# Nanobody designs against a cyanobacterial acyl-CoA thioesterase

Target, an acyl-CoA thioesterase from Cyanophyceae: MTHPFQVSLSIQVKTYDTDYAGVVSNLVYLRWLEDLRLALLDAYFPLQGQLAQGYTPVLRRTEIDYRRPVRLFDPVIGRMWLPKISHMKWYISAEFEVEGSLVATAEQVGAFLDLNTWKPIPVPPDFARGFSSLKSE

Starting nanobody, numbered sequentially along the chain: QVQLQESGGGLVQAGGSLRLSCAASGSGLFLVNAGWYRQAPGKLRELVAAIKFNGRTNYADSVKGRFTISRDNAKNTVYLQMNSLKAEDTAVYYCNARAIASLLPGAYWGQGTQVTVSS

Modelled complex:
């Protein structure tokens, strides 16, 4: 594993993801990033457990770099990992590839929200311990 | 996009009951906090009842013991059971909610539903 907390998904391009020329819409990448985030949470930081403790990650910023068009029938592989956290924020990076060529990259930044107070909180201790423990392996 | 849809309003005789519903729709949606507000003609909008993610409730003094707020998280729906209705309960009732859709937090209002209590 070359990145901490990495997940990978094979992504099927749907006909409704493309324009009339068969090129994937820029907004579709946001759905692919959501799928990757859910896979990452499920594998390393289960969301149901976080909700039970009364908090959730929330997204603040997305940056996407579109490098090459993706077309219907392209075999897309998406990868996402969690390279770092800070006191208040989490950071994720993602890459999309078609047949070994990088077609897009993304960075997302967020925080944690207390669901009862509706206020930002520091990265929860359980999350920070899980991050430190897995990263040292 | 998150949308709130109220239903259940109408005309009812004093002493009667109504149940209001507020259904939230949106992709990857969790309702977090929700409440019912009301506004009678010529008056300011006032909080009627609120419910937090953990289920804690709060009520305006004028409705305590008569109204009950509840939620169904599986349906992303909030309810207001209104019993022993009085003429002074006549107002437009608005749902307000804080929700998270695809990890994006937001605050939303419904369009309102009319409740009219006749003598």
């Amino acid at each position: 594993m070359t990145h901490p907390f990495q997940v990978s998904l094979s992504i099927q391009v749907k006909t409704y993801d493309t324009d009339y020329a068969g090129v994937v819409s820029n907004l579709v990448y946001l759905r692919w990033l959501e799928d990757l985030r859910l896979a990452l949470l499920d594998a390393y930081f289960p969301l149901q457990g976080q909700l039970a403790q009364g908090y959730t990650p929330v997204l603040r910023r997305t940056e996407i770099d579109y490098r090459r068009p993706v077309r219907l029938f392209d075999p897309v592989i998406g990868r996402m990992w969690l390279p770092k956290i800070s006191h208040m924020k989490w950071y994720i990076s993602a890459e999309f590839e078609v047949e070994g060529s990088l077609v897009a990259t993304a960075e997302q930044v967020g925080a944690f929200l207390d669901l009862n107070t509706w206020k930002p909180i520091p990265v929860p201790p359980d999350f920070a311990r899980g991050f430190s423990s897995l990263k040292s392996e | 996009q998150v949308q709130l849809q109220e239903s259940g309003g109408g005309l009812v005789q004093a002493g009667g009951s109504l149940r209001l519903s507020c259904a939230a729709s949106g992709s990857g949606l969790f309702l977090v906090n929700a409440g019912w507000y009301r506004q009678a003609p010529g008056k300011l909008r006032e909080l009627v009842a609120a419910i937090k993610f953990n289920g804690r409730t709060n009520y305006a003094d004028s409705v305590k013991g008569r109204f009950t707020i509840s939620r169904d998280n599986a349906k992303n729906t909030v309810y207001l059971q209104m019993n022993s209705l009085k003429a002074e309960d006549t107002a437009v009732y608005y749902c307000n909610a804080r929700a998270i859709a695809s990890l994006l937090p937001g605050a939303y209002w419904g369009q309102g539903t009319q409740v009219t209590v006749s003598s």

All structures here, and all gains, losses and ties in binding, are computed rather than measured.

## Design 1: N to I at position 33, F to V at position 53

The template, meaning the best design so far, is the starting nanobody. Its N33 (CDR1) grazes target L115, N116 and W118, and its F53 (CDR2) rests on L115. Is this variant predicted to bind less well?

Result: Yes, far less well, with no reliable pose. Losing a polar group or an aromatic ring could each be responsible.

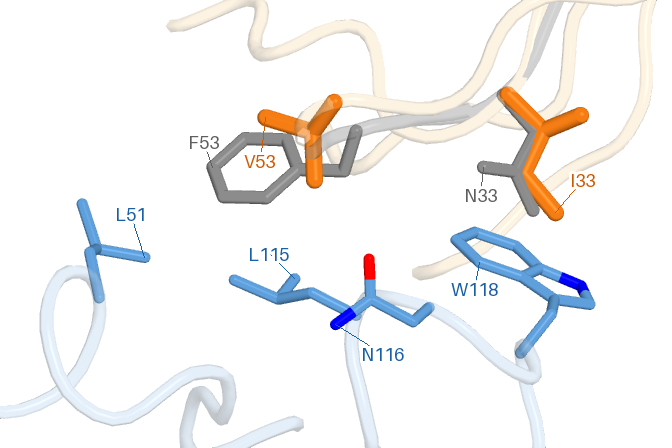
F to V at position 53 and N to I at position 33 near target L51, L115, N116 and W118, with old side chains gray, new ones orange and target residues blue. Only one of the repeated predictions is pictured each time, with dashes for its possible hydrogen bonds; the discussion ignores those that don't recur across predictions.

## Design 2: F to M at position 30, N to T at position 33, A to Y at position 99

Binder F30 (CDR1) lies against target L51, N33 grazes L115, N116 and W118, and A99 (CDR3) brushes W118. Are these mutations bad news for predicted binding?

Result: No, the news is neutral, and the template stays. M30 covers L51 and L115, T33 and Y99 make only faint contact, and binder F53 gains a backbone hydrogen bond to target N116. Methionine plausibly preserves the hydrophobic role of position 30.

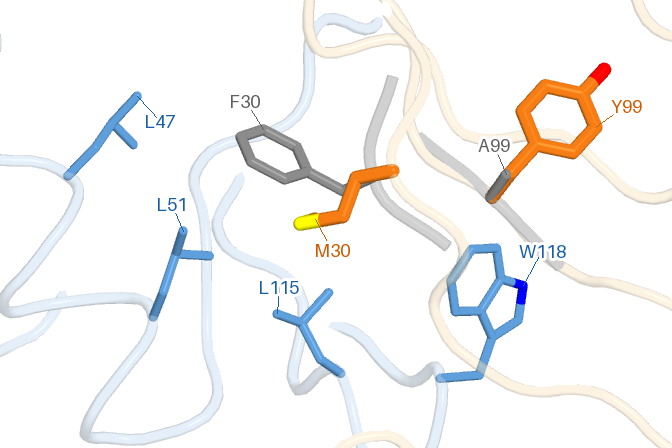
F to M at position 30 and A to Y at position 99, with target L51, L115 and W118.

## Design 3: S to G at position 102, G to L at position 106

In CDR3, S102 hydrogen-bonds to target E34 and G106 skims W118. What is the net effect on predicted binding?

Result: A large loss, and no dependable pose. Removing the hydroxyl may cost a bond, or leucine may crowd the loop.

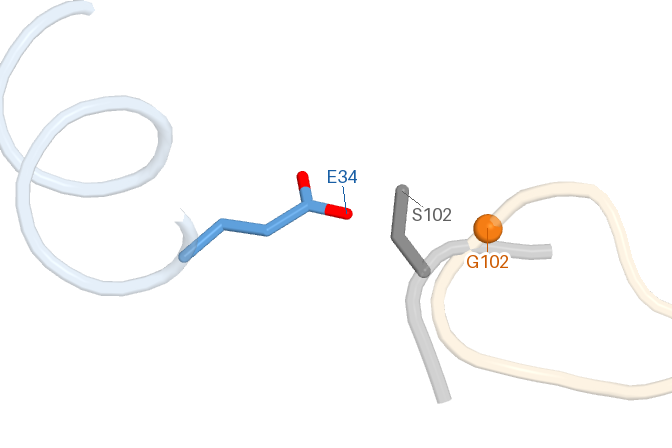
S to G at position 102, with target E34.

## Design 4: G to N at position 28

Binder G28, in CDR1, has no lasting target contact. Is this variant a stronger or weaker candidate for binding?

Result: Stronger, by prediction, and it becomes the template. N28 hydrogen-bonds to E34 on a target helix. The likely benefit is an amide donor for the carboxylate, where glycine offers no side chain.

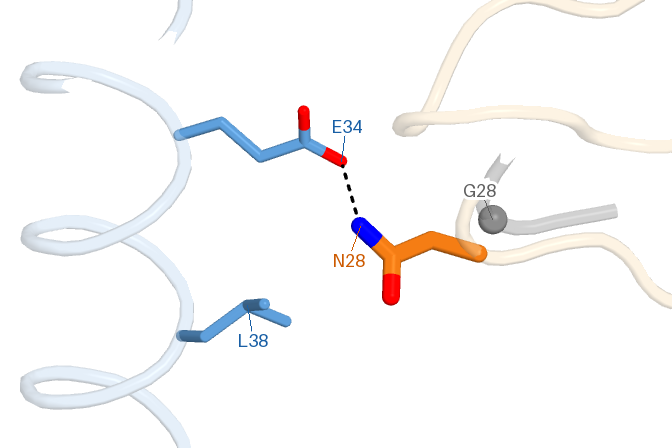
G to N at position 28, with target E34 and L38.

## Design 5: F to D at position 30, F to H at position 53, R to V at position 98

Binder F30 now contacts target L51, T56 and L115, F53 contacts L51 and L115, and R98 (CDR3) leans on W118. Is this variant expected to bind less well than the template?

Result: Yes, much less well, and no trustworthy pose emerges. A charge among leucines is probably costly, but the three mutations cannot be separated.

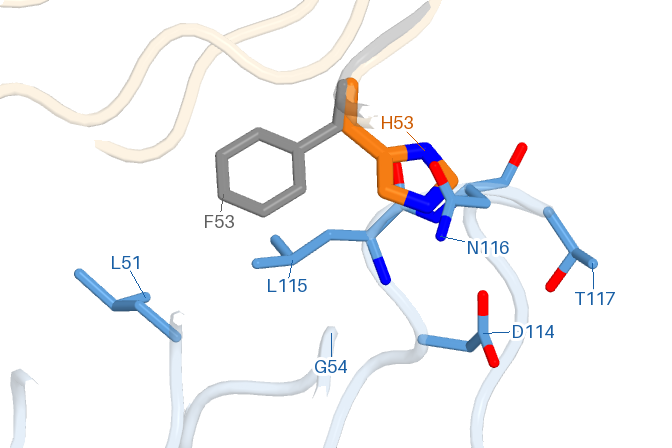
F to H at position 53, with the variant laid onto the earlier pose, near target L51, L115 and N116.

## Design 6: F to Y at position 30, F to L at position 53

Both binder rings touch target L51 and L115, and F30 also reaches T56. Is changing them bad news for binding?

Result: Yes, predicted binding suffers. Y30 keeps L51 and hydrogen-bonds to T56 but leaves L115, which L53 only grazes. Binder N54 loses its hold on target N116. One new bond apparently cannot offset the thinner packing.

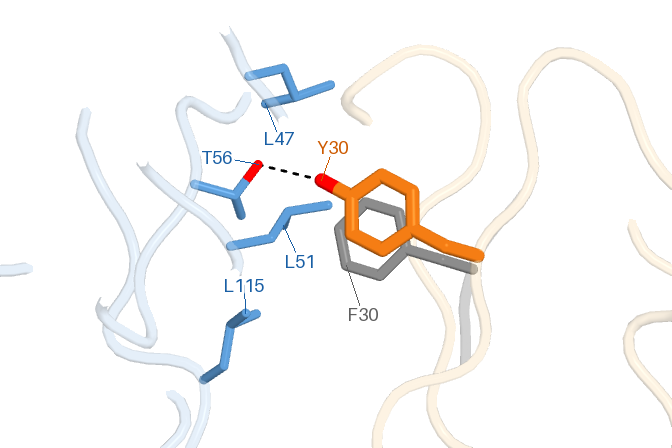
F to Y at position 30, with target L51, T56 and L115.

## Design 7: N to S at position 54

Binder N54 (CDR2) nestles against N116 in a target loop and shares a backbone hydrogen bond with it. What is the net effect of serine on binding?

Result: A predicted loss. The backbone bond survives but the packing goes, suggesting that serine is too short to cover N116.

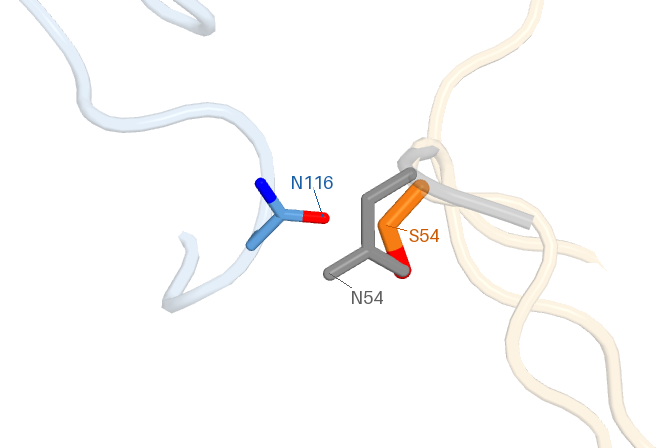
N to S at position 54, with target N116.

## Design 8: V to A at position 32, N to S at position 54, R to K at position 98

Binder V32 (CDR1) sits against target L115 and W118, N54 holds N116, and R98 rests on W118. Does this variant make a stronger or weaker candidate?

Result: Far weaker, the prediction says, with no credible pose. Serine is already unfavorable alone, and trimming both W118 partners may add to the cost.

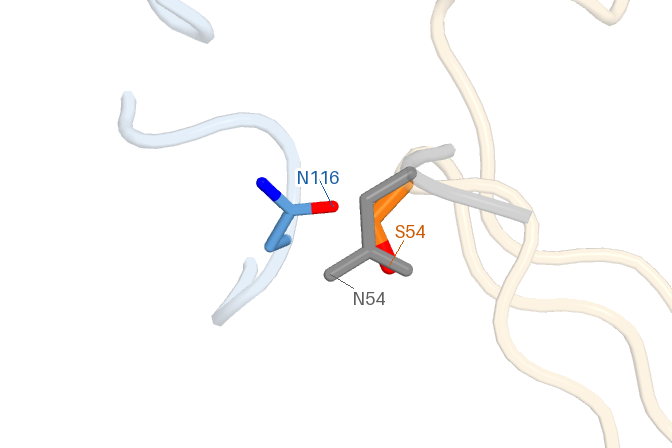
N to S at position 54, with the variant laid onto the earlier pose, beside target N116.

## Design 9: N to Y at position 54, R to V at position 98, L to W at position 103

Binder N54 holds target N116, and R98 touches W118. L103 (CDR3) contacts R37, P57, V58 and L59, with a backbone-to-backbone hydrogen bond to L59. Is this variant predicted to bind less well?

Result: Yes, and it docks differently. Y54 meets target D114 and I121, V98 meets Q53, and W103 lies against F5, F127 and G130 while bonding to the D126 backbone. The bulkier rings may not fit the original site, though no single mutation can be blamed.

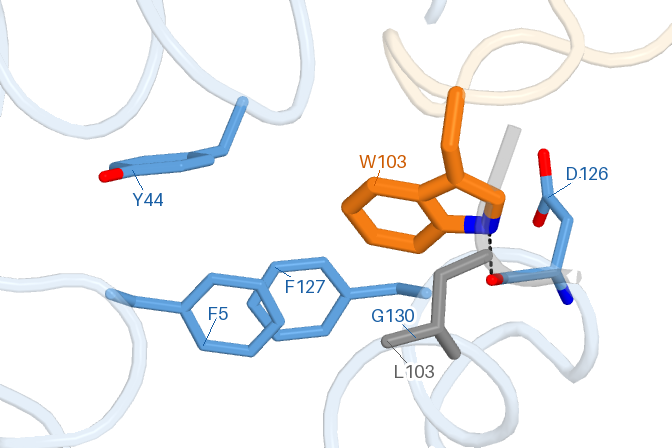
L to W at position 103, with the old binder laid onto the new pose, near target F5, D126, F127 and G130.

## Design 10: N to R at position 33

Binder N33 lightly touches target L115 and N116. Is arginine here bad news for binding?

Result: Yes, modelled binding drops. R33 finds no steady partner. Binder F53 gains N116 but loses L51, F30 loses T56, and N54 loses its backbone bond. The long, charged side chain seems to unsettle its neighbors.

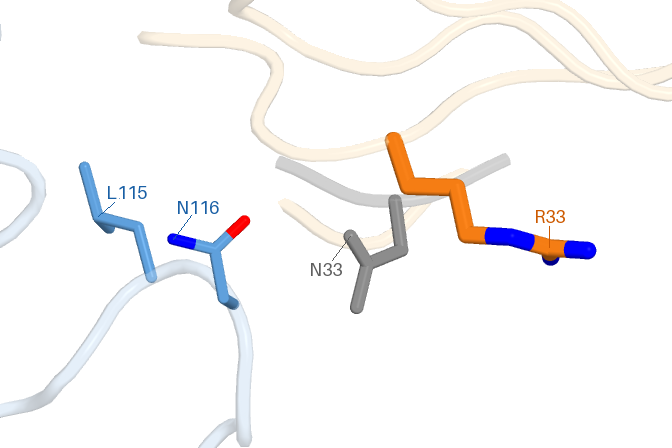
N to R at position 33, with target L115 and N116.

## Design 11: F to H at position 53

Binder F53 bridges target L51 and L115. What is the net effect of histidine on binding?

Result: A computed loss. H53 keeps only L115, binder F30 leaves T56, and N54 trades its packing and backbone bond with N116 for a different hydrogen bond. A smaller, polar ring probably suits the two leucines less well.

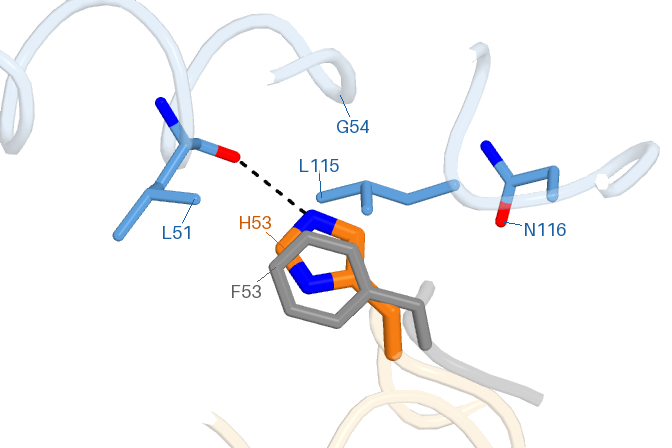
F to H at position 53, with target L51, G54, L115 and N116.

## Design 12: V to A at position 32

Binder V32 is tucked against target L115 and W118. Does alanine give a stronger or weaker candidate?

Result: A much weaker one is predicted, with no reliable pose. This template appears to depend on the two methyl groups that alanine lacks.

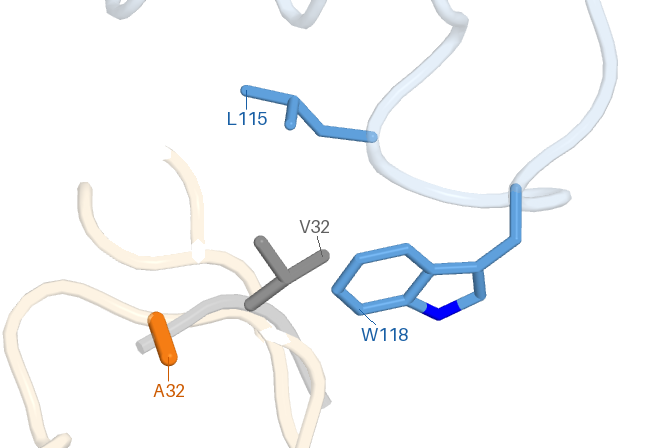
V to A at position 32, with target L115 and W118.

## Design 13: F to M at position 53

The binder's F53 ring spans target L51 and L115. Would a methionine variant be expected to bind less well?

Result: Yes, by a wide margin. M53 touches only L115, and binder N54 loses both its packing and its backbone bond with N116. Ring shape seems to matter beyond hydrophobicity, though the contacts do not explain why methionine fares worse than histidine.

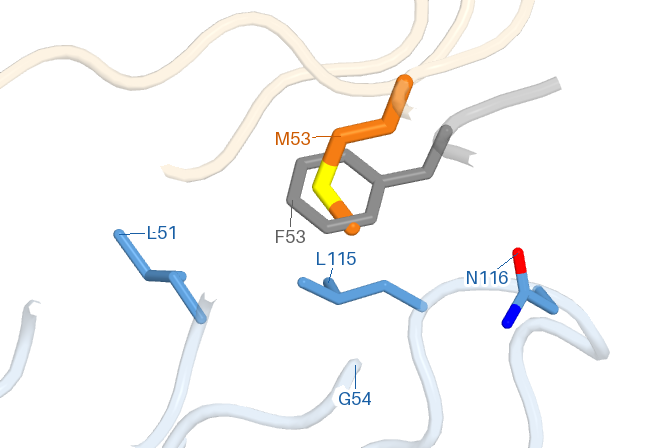
F to M at position 53, with target L51, G54, L115 and N116.

## Design 14: V to W at position 32

Binder V32 offers a compact, branched side chain to target L115 and W118. Is tryptophan bad news for binding?

Result: Yes, predicted binding falls sharply, and no convincing pose remains. The indole is probably too large for this space.

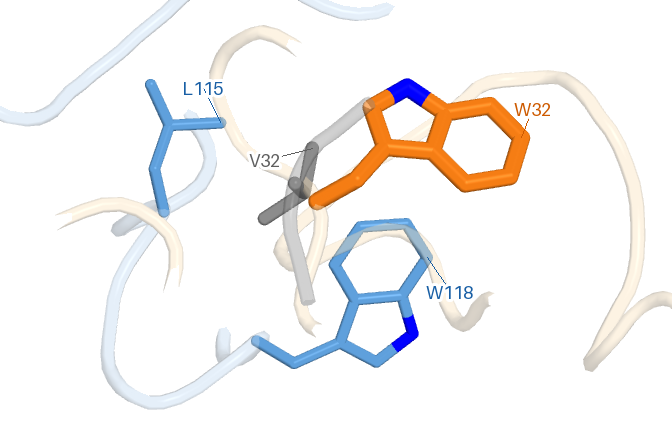
V to W at position 32, with target L115 and W118.

## Design 15: R to F at position 98

Binder R98 lies against W118 on a target strand. What is the net effect of phenylalanine on binding?

Result: A predicted loss. F98 still touches W118, binder N28 gains L38, and S102 gains contacts with E34 and R37. However, I100 leaves W118 and L103 leaves R37. Arginine may position CDR3 better or attract the indole through its charge, but the contacts leave the cause open.

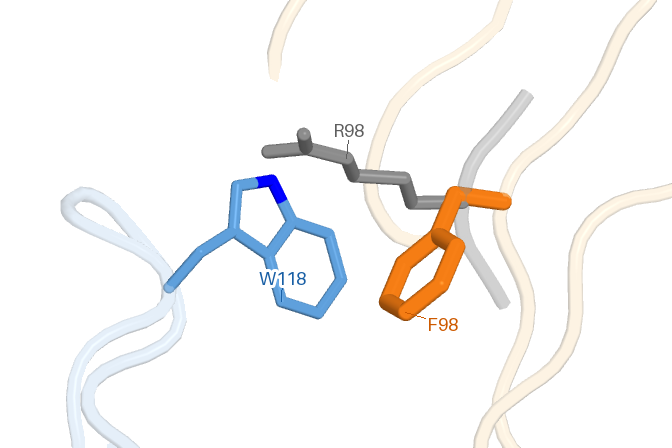
R to F at position 98, with target W118.

## Design 16: K to L at position 52, N to D at position 58, L to F at position 103

In CDR2, K52 skims target N116 and N58 has no steady contact. Binder L103 touches R37, P57, V58 and L59 and pairs with the L59 backbone. Is this variant a stronger or weaker candidate?

Result: Stronger, by prediction, and all three mutations enter the template. F103 keeps the backbone bond and packs against target E34, R37, L38, L41 and P57, while L52 and D58 have no lasting target contact. The ring plausibly fills the space between helix and strand better, although it is not tested alone.

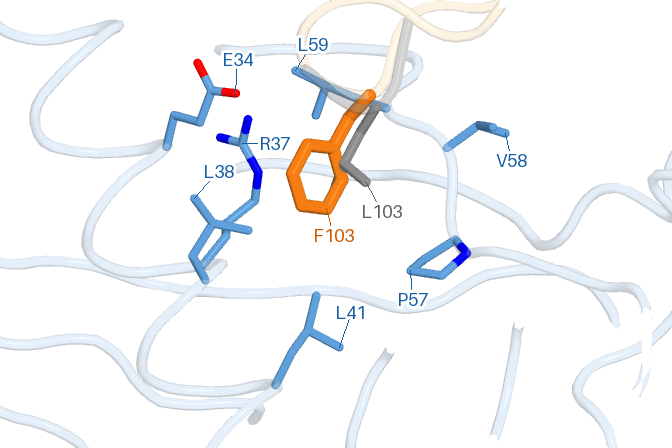
L to F at position 103, with target E34, R37, L38, L41, P57 and L59.

## Design 17: V to A at position 32, N to S at position 54, A to E at position 107

Binder V32 contacts target L115 and W118, N54 holds N116, and A107 (CDR3) has no steady partner. Is this variant predicted to bind less well than the new template?

Result: Yes, far less well, without a dependable pose. Shortening two contacting side chains may be responsible, but the added charge could also contribute.

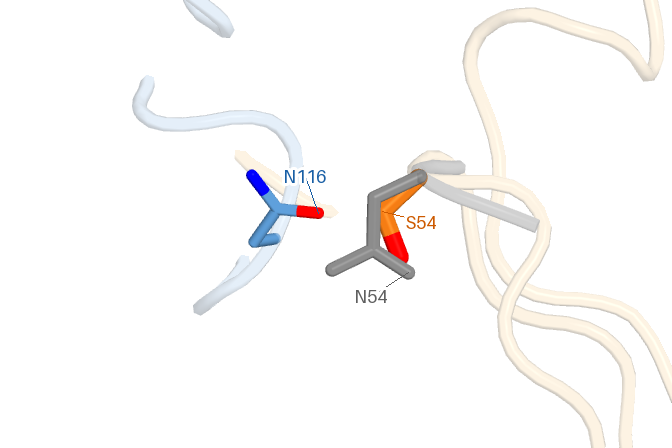
N to S at position 54, with the variant laid onto the earlier pose, beside target N116.

## Design 18: L to V at position 29, V to A at position 32

In CDR1, L29 makes no lasting target contact, while V32 rests on target L115 and W118. Is this pair bad news for binding?

Result: No, good news: predicted binding rises, and both mutations are kept. V29 makes no steady contact, and A32 retains L115 and W118. Binder N33 and F53 each gain a hydrogen bond to target N116, both involving backbone.

Alanine may let the loops settle closer. Yet it is strongly unfavorable alone in design 12, so its value probably depends on V29, the mutations from design 16, or both.

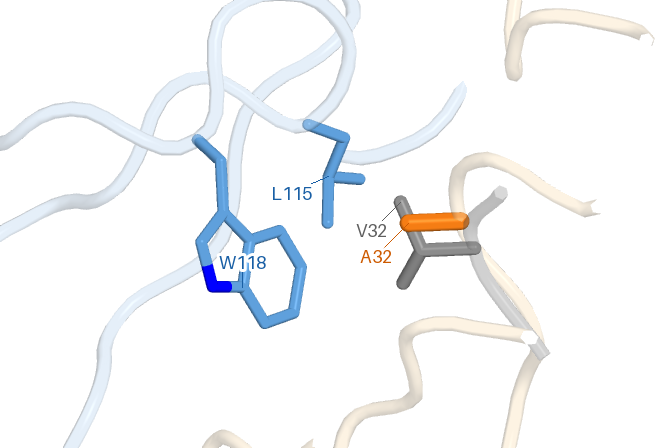
V to A at position 32, with target L115 and W118.

## The overall best design

Design 18 carries N28, V29, A32, L52, D58 and F103. It has a confidently modelled interface and is predicted to bind far better than the starting nanobody.

Final sequence: QVQLQESGGGLVQAGGSLRLSCAASGSNVFLANAGWYRQAPGKLRELVAAILFNGRTDYADSVKGRFTISRDNAKNTVYLQMNSLKAEDTAVYYCNARAIASFLPGAYWGQGTQVTVSS

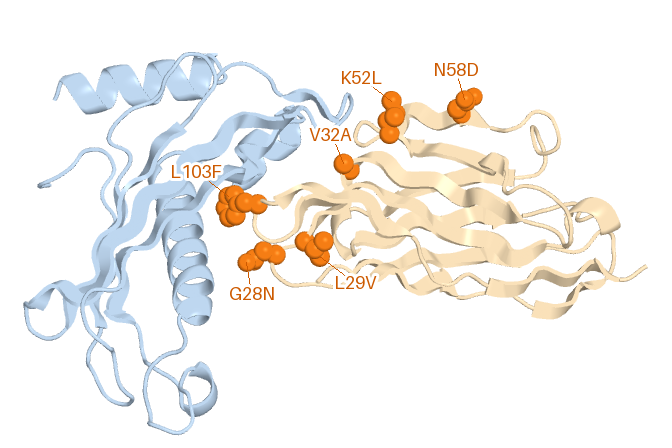
The whole final complex, with the target pale blue, the binder pale orange and side chains that differ from the start as orange spheres.

## What this target wants from a binder

The predictions favor hydrophobic cover for target L51, L115 and W118. Binder F30 and F53 share the leucines, while R98, I100 and P105 meet W118. Position 32 needs a small nonpolar side chain, valine or alanine depending on the surrounding sequence.

Between the target's helix and strand, the favored design places F103 against R37, L38, L41 and P57 and pairs its backbone with L59, which binder L104 also touches. Small polar side chains suit the remaining sites: binder N28 and S102 hydrogen-bond to target E34, and N33 and N54 engage target N116.

The predictions argue against replacing F53 or R98, shortening N54, or putting tryptophan at position 32 or arginine at position 33. Aspartate at 30, glycine at 102 and tryptophan at 103 also warrant caution, though each appears only alongside other mutations.